The surface that the nanobody covered on its target, a DUF234 domain-containing protein from Actinomycetes, was built largely from loops, where charged side chains lay among prolines and other nonpolar residues. All structures and binding effects described here were computed, and none was measured.

Target sequence: MLEAVGSGERTFSTIAAQAGGAGALPSGTLSPLLHTLQTKRILATDLPLSTKPDTKNKRYRIADPYLRFWLAFLQRGIPLIERGRGDLALERIERSWTTWRGRAVEPVIRESLLRLLPDDRWPHTEAVGGWWNRQNNPEIDLIGADREPVAGTVHFIGSIKWLESHPFGRREYDALARDMLAVPGAEPDTPLVAVSRCGVEDDLPLAAHWGPEDLLRAWQ

Starting nanobody: QVQLQESGGGLVQAGGSLRLSCTYSGQTHYIYSVGWFRQAPGKERETVATISFFGGYTQYADAVKGRFTISRDNAKDTVYLEMNSLKPEDTAVYYCASKDYSSSSGGFSNWGQGTQVTVSS

Modelled complex:
Amino acid sequence: MLEAVGSGERTFSTIAAQAGGAGALPSGTLSPLLHTLQTKRILATDLPLSTKPDTKNKRYRIADPYLRFWLAFLQRGIPLIERGRGDLALERIERSWTTWRGRAVEPVIRESLLRLLPDDRWPHTEAVGGWWNRQNNPEIDLIGADREPVAGTVHFIGSIKWLESHPFGRREYDALARDMLAVPGAEPDTPLVAVSRCGVEDDLPLAAHWGPEDLLRAWQ
Amino acid sequence: QVQLQESGGGLVQAGGSLRLSCTYSGQTHYIYSVGWFRQAPGKERETVATISFFGGYTQYADAVKGRFTISRDNAKDTVYLEMNSLKPEDTAVYYCASKDYSSSSGGFSNWGQGTQVTVSS
């Protein structure tokens, strides 16, 4: 089970399928295990944040980033390393690194925003989450709202861009503006925001954006 | 608080043009959207057009698409509604309203007093 979550499976059904080998783990077996691991704080859970209740699209993640990295890469690489093929283990890490790193930082970024909010611009924003549907298309990295897990009002919708070399640009903005309309409670004039490690392009019509220095202030 | 003041209404012949202005003042840094609305006698208030302050996105009611244009002048703290090819059914009291971050509801919470537009046949 932990190996399935560590390899990127994050829904009840996909964890059940991966953890069960040839057949899915029964729900009567998996549900108590997930509950126990949440109680022990080994797993965290996330719900889509919008004005519509959604308890069916719950996602699980490994709370400890080191254990998550171990299960995704290191544990599976031990046989290769033991045969002197650490080069193959490194190639697996390199192929998946950008995706893995993006998913690892999203909870930290949301927590950083929660510590910075509410503020003068967002005086009623007390919850920060993400939004997704059953098909995972689209997915929205940032939802700012008055409350969770079911918002009364969506205050902003945003994207996280934590790639090494590219600012948040027009292409990413246009995708966000298109995809935001899938979120229950979004309107075309809902403010759009970004969190970007390498800045934002000039003249993007964002209501706000945060970079690394902004997020570090959340932990002071 | 945000205050809104409409101007530019009046009487015009069918096929004519008018330009409405909505000047906003007070705590204007909280505003993220402005809209024009209208209410004809005996009818419910309806959205005419909206403009987002952060994307410039505009929305129009189907009945006014291609005839009306909403725009913003940041330097003058003013939103305009350019109304062309006016029809008698455009006769209404026109209101501007704003959305702002200080509202917990996320809706249009600040309203002007309205300006009359009358289109004669």

Residues are numbered sequentially along each chain, without an antibody numbering scheme. In the starting model, the target's Asp189 was met by Ser33 of CDR1, Ser52 of CDR2 and Lys99 of CDR3. Nearby, the binder's Tyr32, Phe54 and Tyr101 rested on the target's loops, and a run of CDR3 serines reached the target's His124 and Thr153. This design was the first running best.

K99Y with S102W was predicted to weaken binding greatly. The binder's Lys99 had formed salt bridges with the target's Glu187 and Asp189, while its Ser102 had hydrogen-bonded through the backbone to the target's His124. The variant could not be placed reliably on the target. Tyrosine lacks the charge to pair with carboxylates, and tryptophan needs far more room than serine, so either substitution could have been responsible.

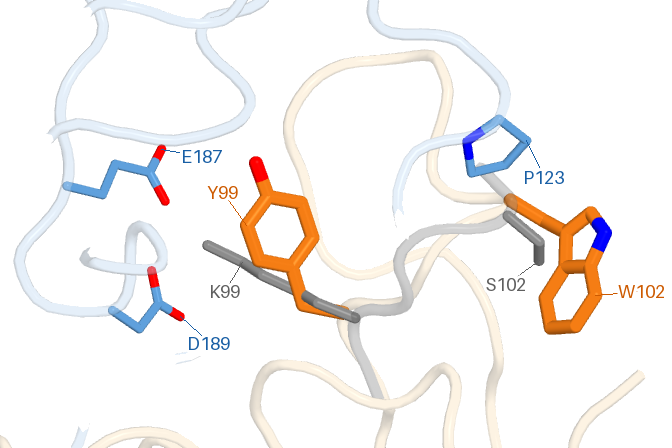
K99Y and S102W are laid onto the earlier pose near the target's Pro123, Glu187 and Asp189, with old side chains in gray, new ones in orange and target residues in blue. Dashes in these pictures mark polar contacts in a single prediction; the description keeps to bonds found in a majority of the models.

Y30I left predicted affinity essentially unchanged. Tyr30 in CDR1 had only grazed the target's Asp120, and isoleucine made no lasting contact. The position apparently contributed little in this pose, and the starting design remained the running best.

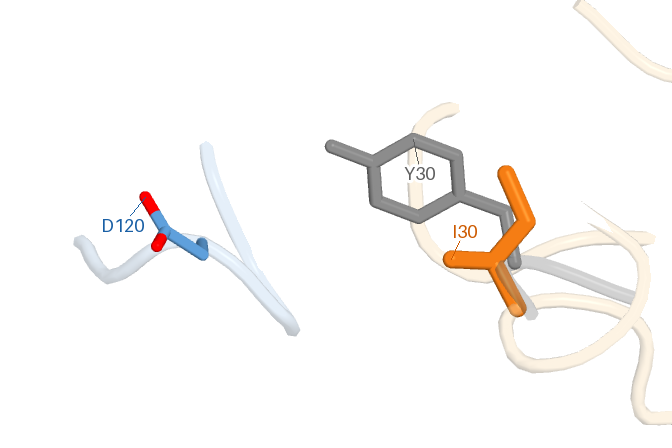
Y30I is shown beside the target's Asp120.

The pair Y101R and S102A was computed to be highly unfavorable. The binder's Tyr101 had lain against the target's Arg121, Trp122 and Pro191, whose rings and aliphatic stretches suit an aromatic partner. Arginine offered no such ring and would have brought positive charge close to Arg121. That was a plausible cause, but no dependable pose emerged, and the part played by removing the binder's Ser102 hydroxyl could not be separated.

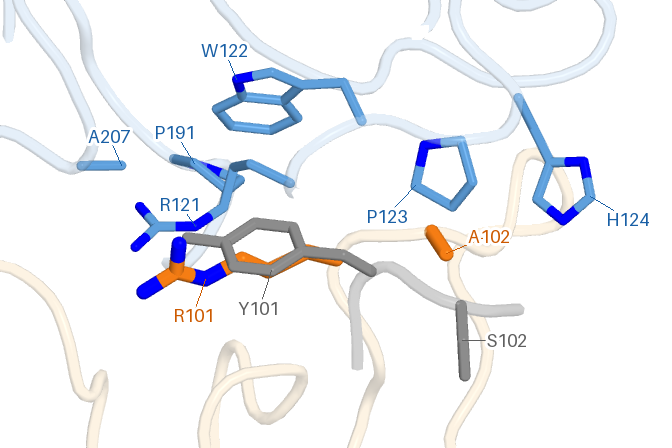
Y101R and S102A are overlaid on the earlier pose among the target's Arg121, Trp122, His124 and Pro191.

Combining Y30S with S105T had no appreciable effect on predicted binding. Serine at binder position 30 lost the marginal contact with the target's Asp120. In CDR3, Thr105 kept the backbone hydrogen bond that Ser105 had made to the target's Thr153, as a main-chain interaction can when the side chain changes modestly. Neither substitution was carried forward.

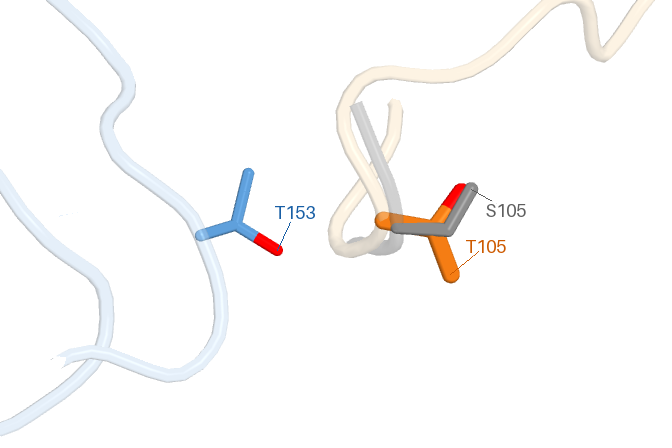
S105T is shown next to the target's Thr153.

Predicted affinity decreased with S102A and S103G. The binder's Ser102 had reached the target's His124 through its backbone, Ser103 had just brushed the same residue, and the variant's placement was uncertain. Alanine can make the same backbone bond, so the contacts did not readily explain the loss. The missing hydroxyls or the flexibility of glycine may have unsettled CDR3.

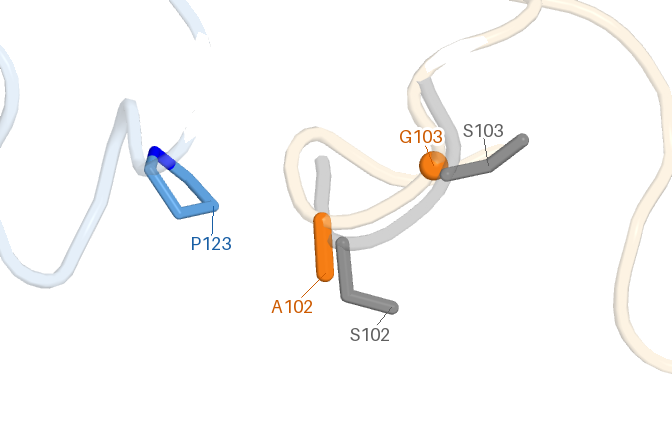
S102A and S103G are shown near the target's Pro123.

Y32L together with S102F was predicted to destabilize the complex severely. Tyr32 in CDR1 had packed against the target's Pro191, and leucine would replace that flat face with a branched one. Phenylalanine at binder position 102 added bulk where serine's backbone had approached the target's His124. With no trustworthy pose, lost packing and crowding both remained possible explanations.

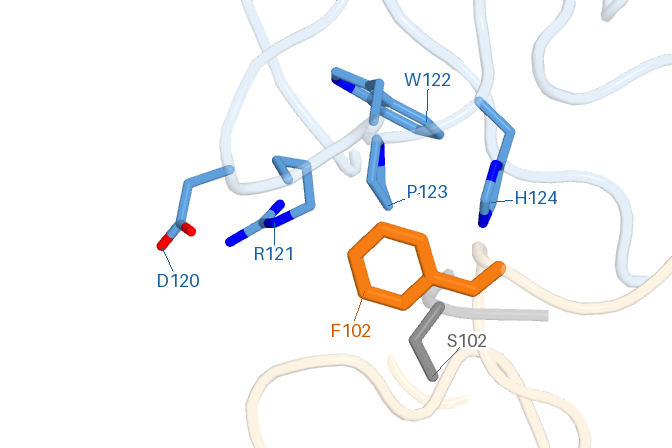
S102F is superimposed on the earlier pose beside the target's loop from Asp120 to His124.

S52H on its own caused a steep decrease in predicted affinity. The binder's Ser52 had sat against the target's Asp189, and with histidine the model no longer settled on a clear binding mode. Although histidine can hydrogen-bond to a carboxylate, its ring was probably too large for a space shared with the binder's Ser33 and Lys99.

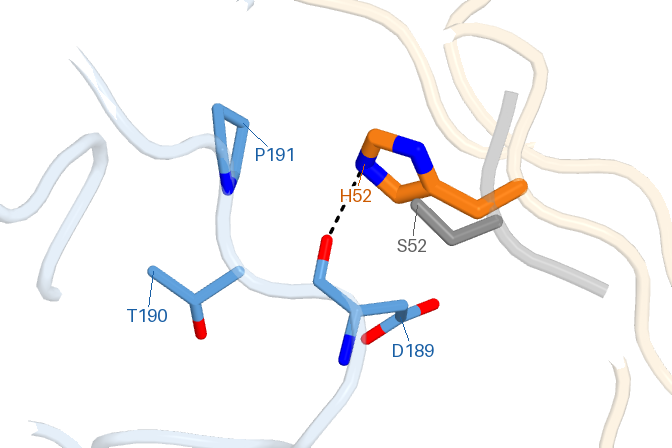
S52H is shown with the target's Asp189, Thr190 and Pro191.

S52A was predicted to strengthen binding. Alanine packed against the target's Asp189 as serine had, so the contacts alone did not account for the gain. The serine had made no hydrogen bond to the target, and removing its hydroxyl may have eased the fit or avoided burying an unpaired polar group. Together with the histidine result, this suggested that binder position 52 needed a small side chain. The S52A design became the running best and the basis for further substitutions.

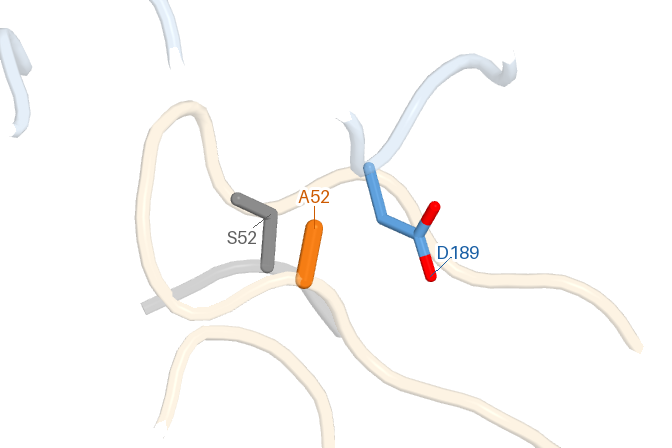
S52A is shown against the target's Asp189.

Adding S33D and Y101E was computed to be very unfavorable. The binder's Ser33 had hydrogen-bonded to the target's Asp189, and aspartate would set one negative charge against another. Glutamate at binder position 101 might have paired with the target's Arg121, but it gave up the ring that had also covered Trp122 and Pro191. The variant had no well-defined pose, and either substitution could have caused the loss.

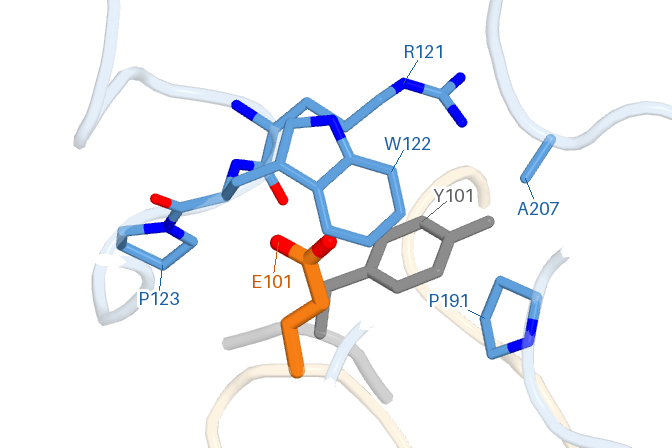
Y101E is laid onto the earlier pose near the target's Arg121, Trp122, Pro191 and Ala207.

With Y30S and S104R, predicted affinity decreased sharply. In the running best, the binder's Tyr30 was more engaged than at the start, packing against the target's Asp120 and Arg121 and hydrogen-bonding to the Asp120 backbone. The binder's Ser104 lay on the target's His124 and made a backbone hydrogen bond to Thr153. No reliable pose showed what survived. Y30S had been tolerated earlier, which cast suspicion on the long, charged arginine, although Tyr30 now had more to lose.

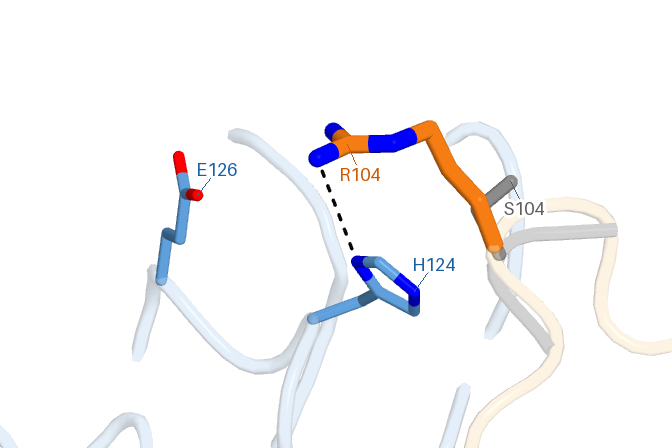
S104R is shown near the target's His124 and Glu126.

The single substitution K99H was predicted to weaken binding drastically, and it left the nanobody's placement unresolved. Histidine is shorter than lysine and mostly uncharged at neutral pH, so it was unlikely to sustain the salt bridges to the target's Glu187 and Asp189. This result, consistent with the earlier design containing K99Y, suggested that binder position 99 needed both reach and positive charge.

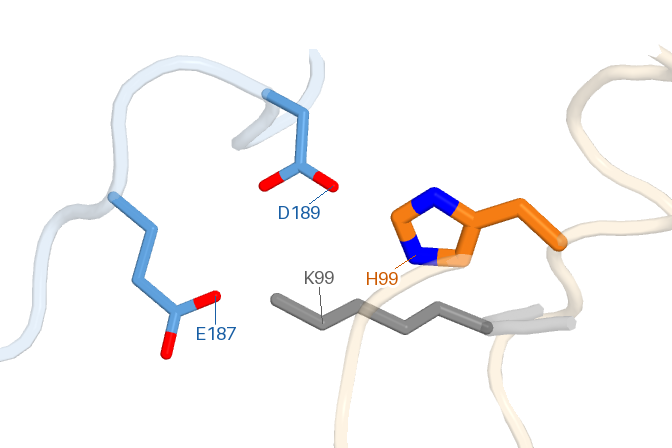
K99H is shown facing the target's Glu187 and Asp189.

F54Y paired with Y101G was predicted to destabilize the complex markedly. Phe54 in CDR2 had packed against the target's Pro205, Leu206 and Ala207, and tyrosine retained that ring while adding a hydroxyl. Glycine at binder position 101 removed the entire side chain that had covered the target's Arg121, Trp122 and Pro191. That seemed the more disruptive change, though the variant yielded no credible pose to inspect.

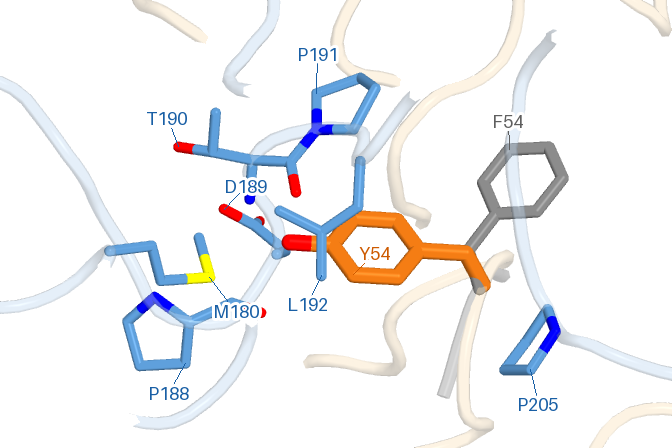
F54Y is overlaid on the earlier pose near the target's Asp189, Pro191, Leu192 and Pro205.

F54Y paired with Y101F was predicted to stabilize the complex greatly. The binder's Tyr54 kept the contacts of Phe54, added packing on the target's Pro191 and formed a backbone-to-backbone hydrogen bond with Leu192. The binder's Phe101 still lay on the target's Arg121, Trp122 and Pro191, and now reached Ala207, a nonpolar neighbor suited to a ring without a hydroxyl. Elsewhere in CDR2, the Gly55 backbone gained hydrogen bonds to the target's Tyr173 and the Pro205 backbone, while Tyr57 bonded to the backbone of the target's Ala177. The binder's Tyr32 lost a contact with the target's Asp189.

CDR2 appeared to have seated more closely, but neither substitution was tested alone, so the gain belonged to the pair. The preceding design differed only in having glycine at binder position 101, which showed how much the predicted outcome depended on that side chain. This design, carrying S52A, F54Y and Y101F, became the running best.

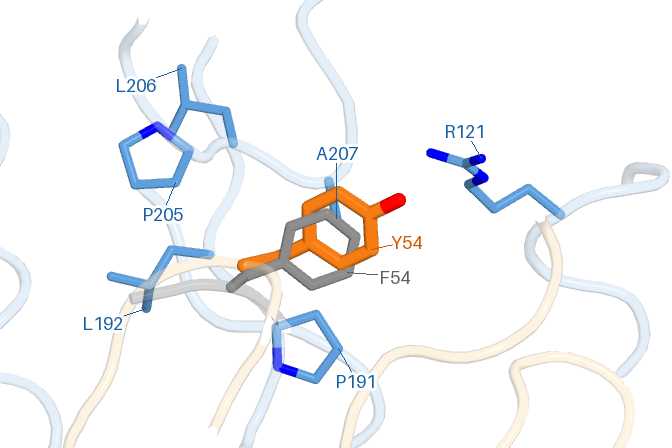
F54Y is shown with the target's Pro191, Leu192, Pro205, Leu206 and Ala207.

F53L with S103R produced a large decrease in predicted affinity. The binder's Phe53 had made only a glancing contact with the target's Pro205, which leucine did not maintain, and its Arg103 skimmed the target's His124 much as serine had. The larger changes lay elsewhere. The binder's Tyr54 lost its packing on the target's Pro191 and its backbone bond to Leu192, and Gly55 lost its bond to the target's Tyr173. New contacts from the binder's Tyr30, Tyr32 and Ser104 to the target's Asp120, Asp189 and His155, respectively, did not compensate. Phe53 may have supported the shape of CDR2, although Arg103 could also have shifted the pose.

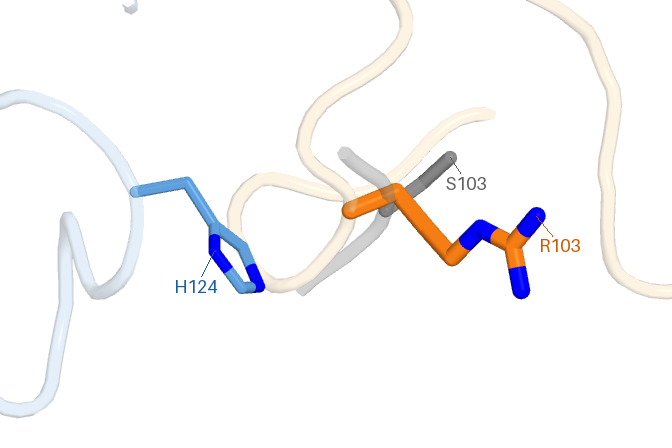
S103R is shown beside the target's His124.

The best design overall carried S52A, F54Y and Y101F. It was predicted to bind far more strongly than the starting nanobody, and its interface was modelled with confidence.

Final nanobody: QVQLQESGGGLVQAGGSLRLSCTYSGQTHYIYSVGWFRQAPGKERETVATIAFYGGYTQYADAVKGRFTISRDNAKDTVYLEMNSLKPEDTAVYYCASKDFSSSSGGFSNWGQGTQVTVSS

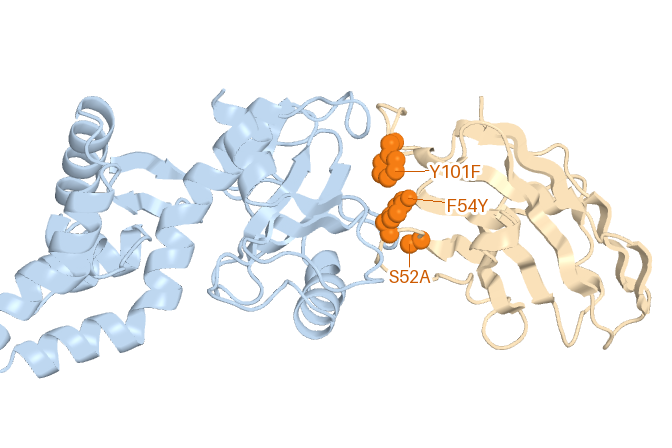
The whole final complex is shown with the target in pale blue, the binder in pale orange and the side chains that differ from the start as orange spheres.

For this target, the predictions favored a binder that surrounded Asp189 closely, with a long cation at position 99 that also reached Glu187, a small hydrogen-bonding serine at 33 and an alanine at 52. They favored aromatic rings at binder positions 32, 54 and 101 around the target's Pro191 and the adjoining Trp122 and Pro205 to Ala207, with Tyr54 and Phe101 the best pairing tried. The binder's Gly55, Tyr57 and Gln59 extended the modelled interface toward the target's Tyr173, Ala177 and Pro188, though they were never varied. Binder positions 30 and 105 tolerated some change in the starting design.

The predictions argued most directly against histidine at binder position 52 or 99. On the less certain evidence of paired substitutions, they also disfavored an acid at 33, loss of the ring at 32, 53 or 101, and replacement of the serines at 102 to 104 beside the target's His124, especially with bulky side chains.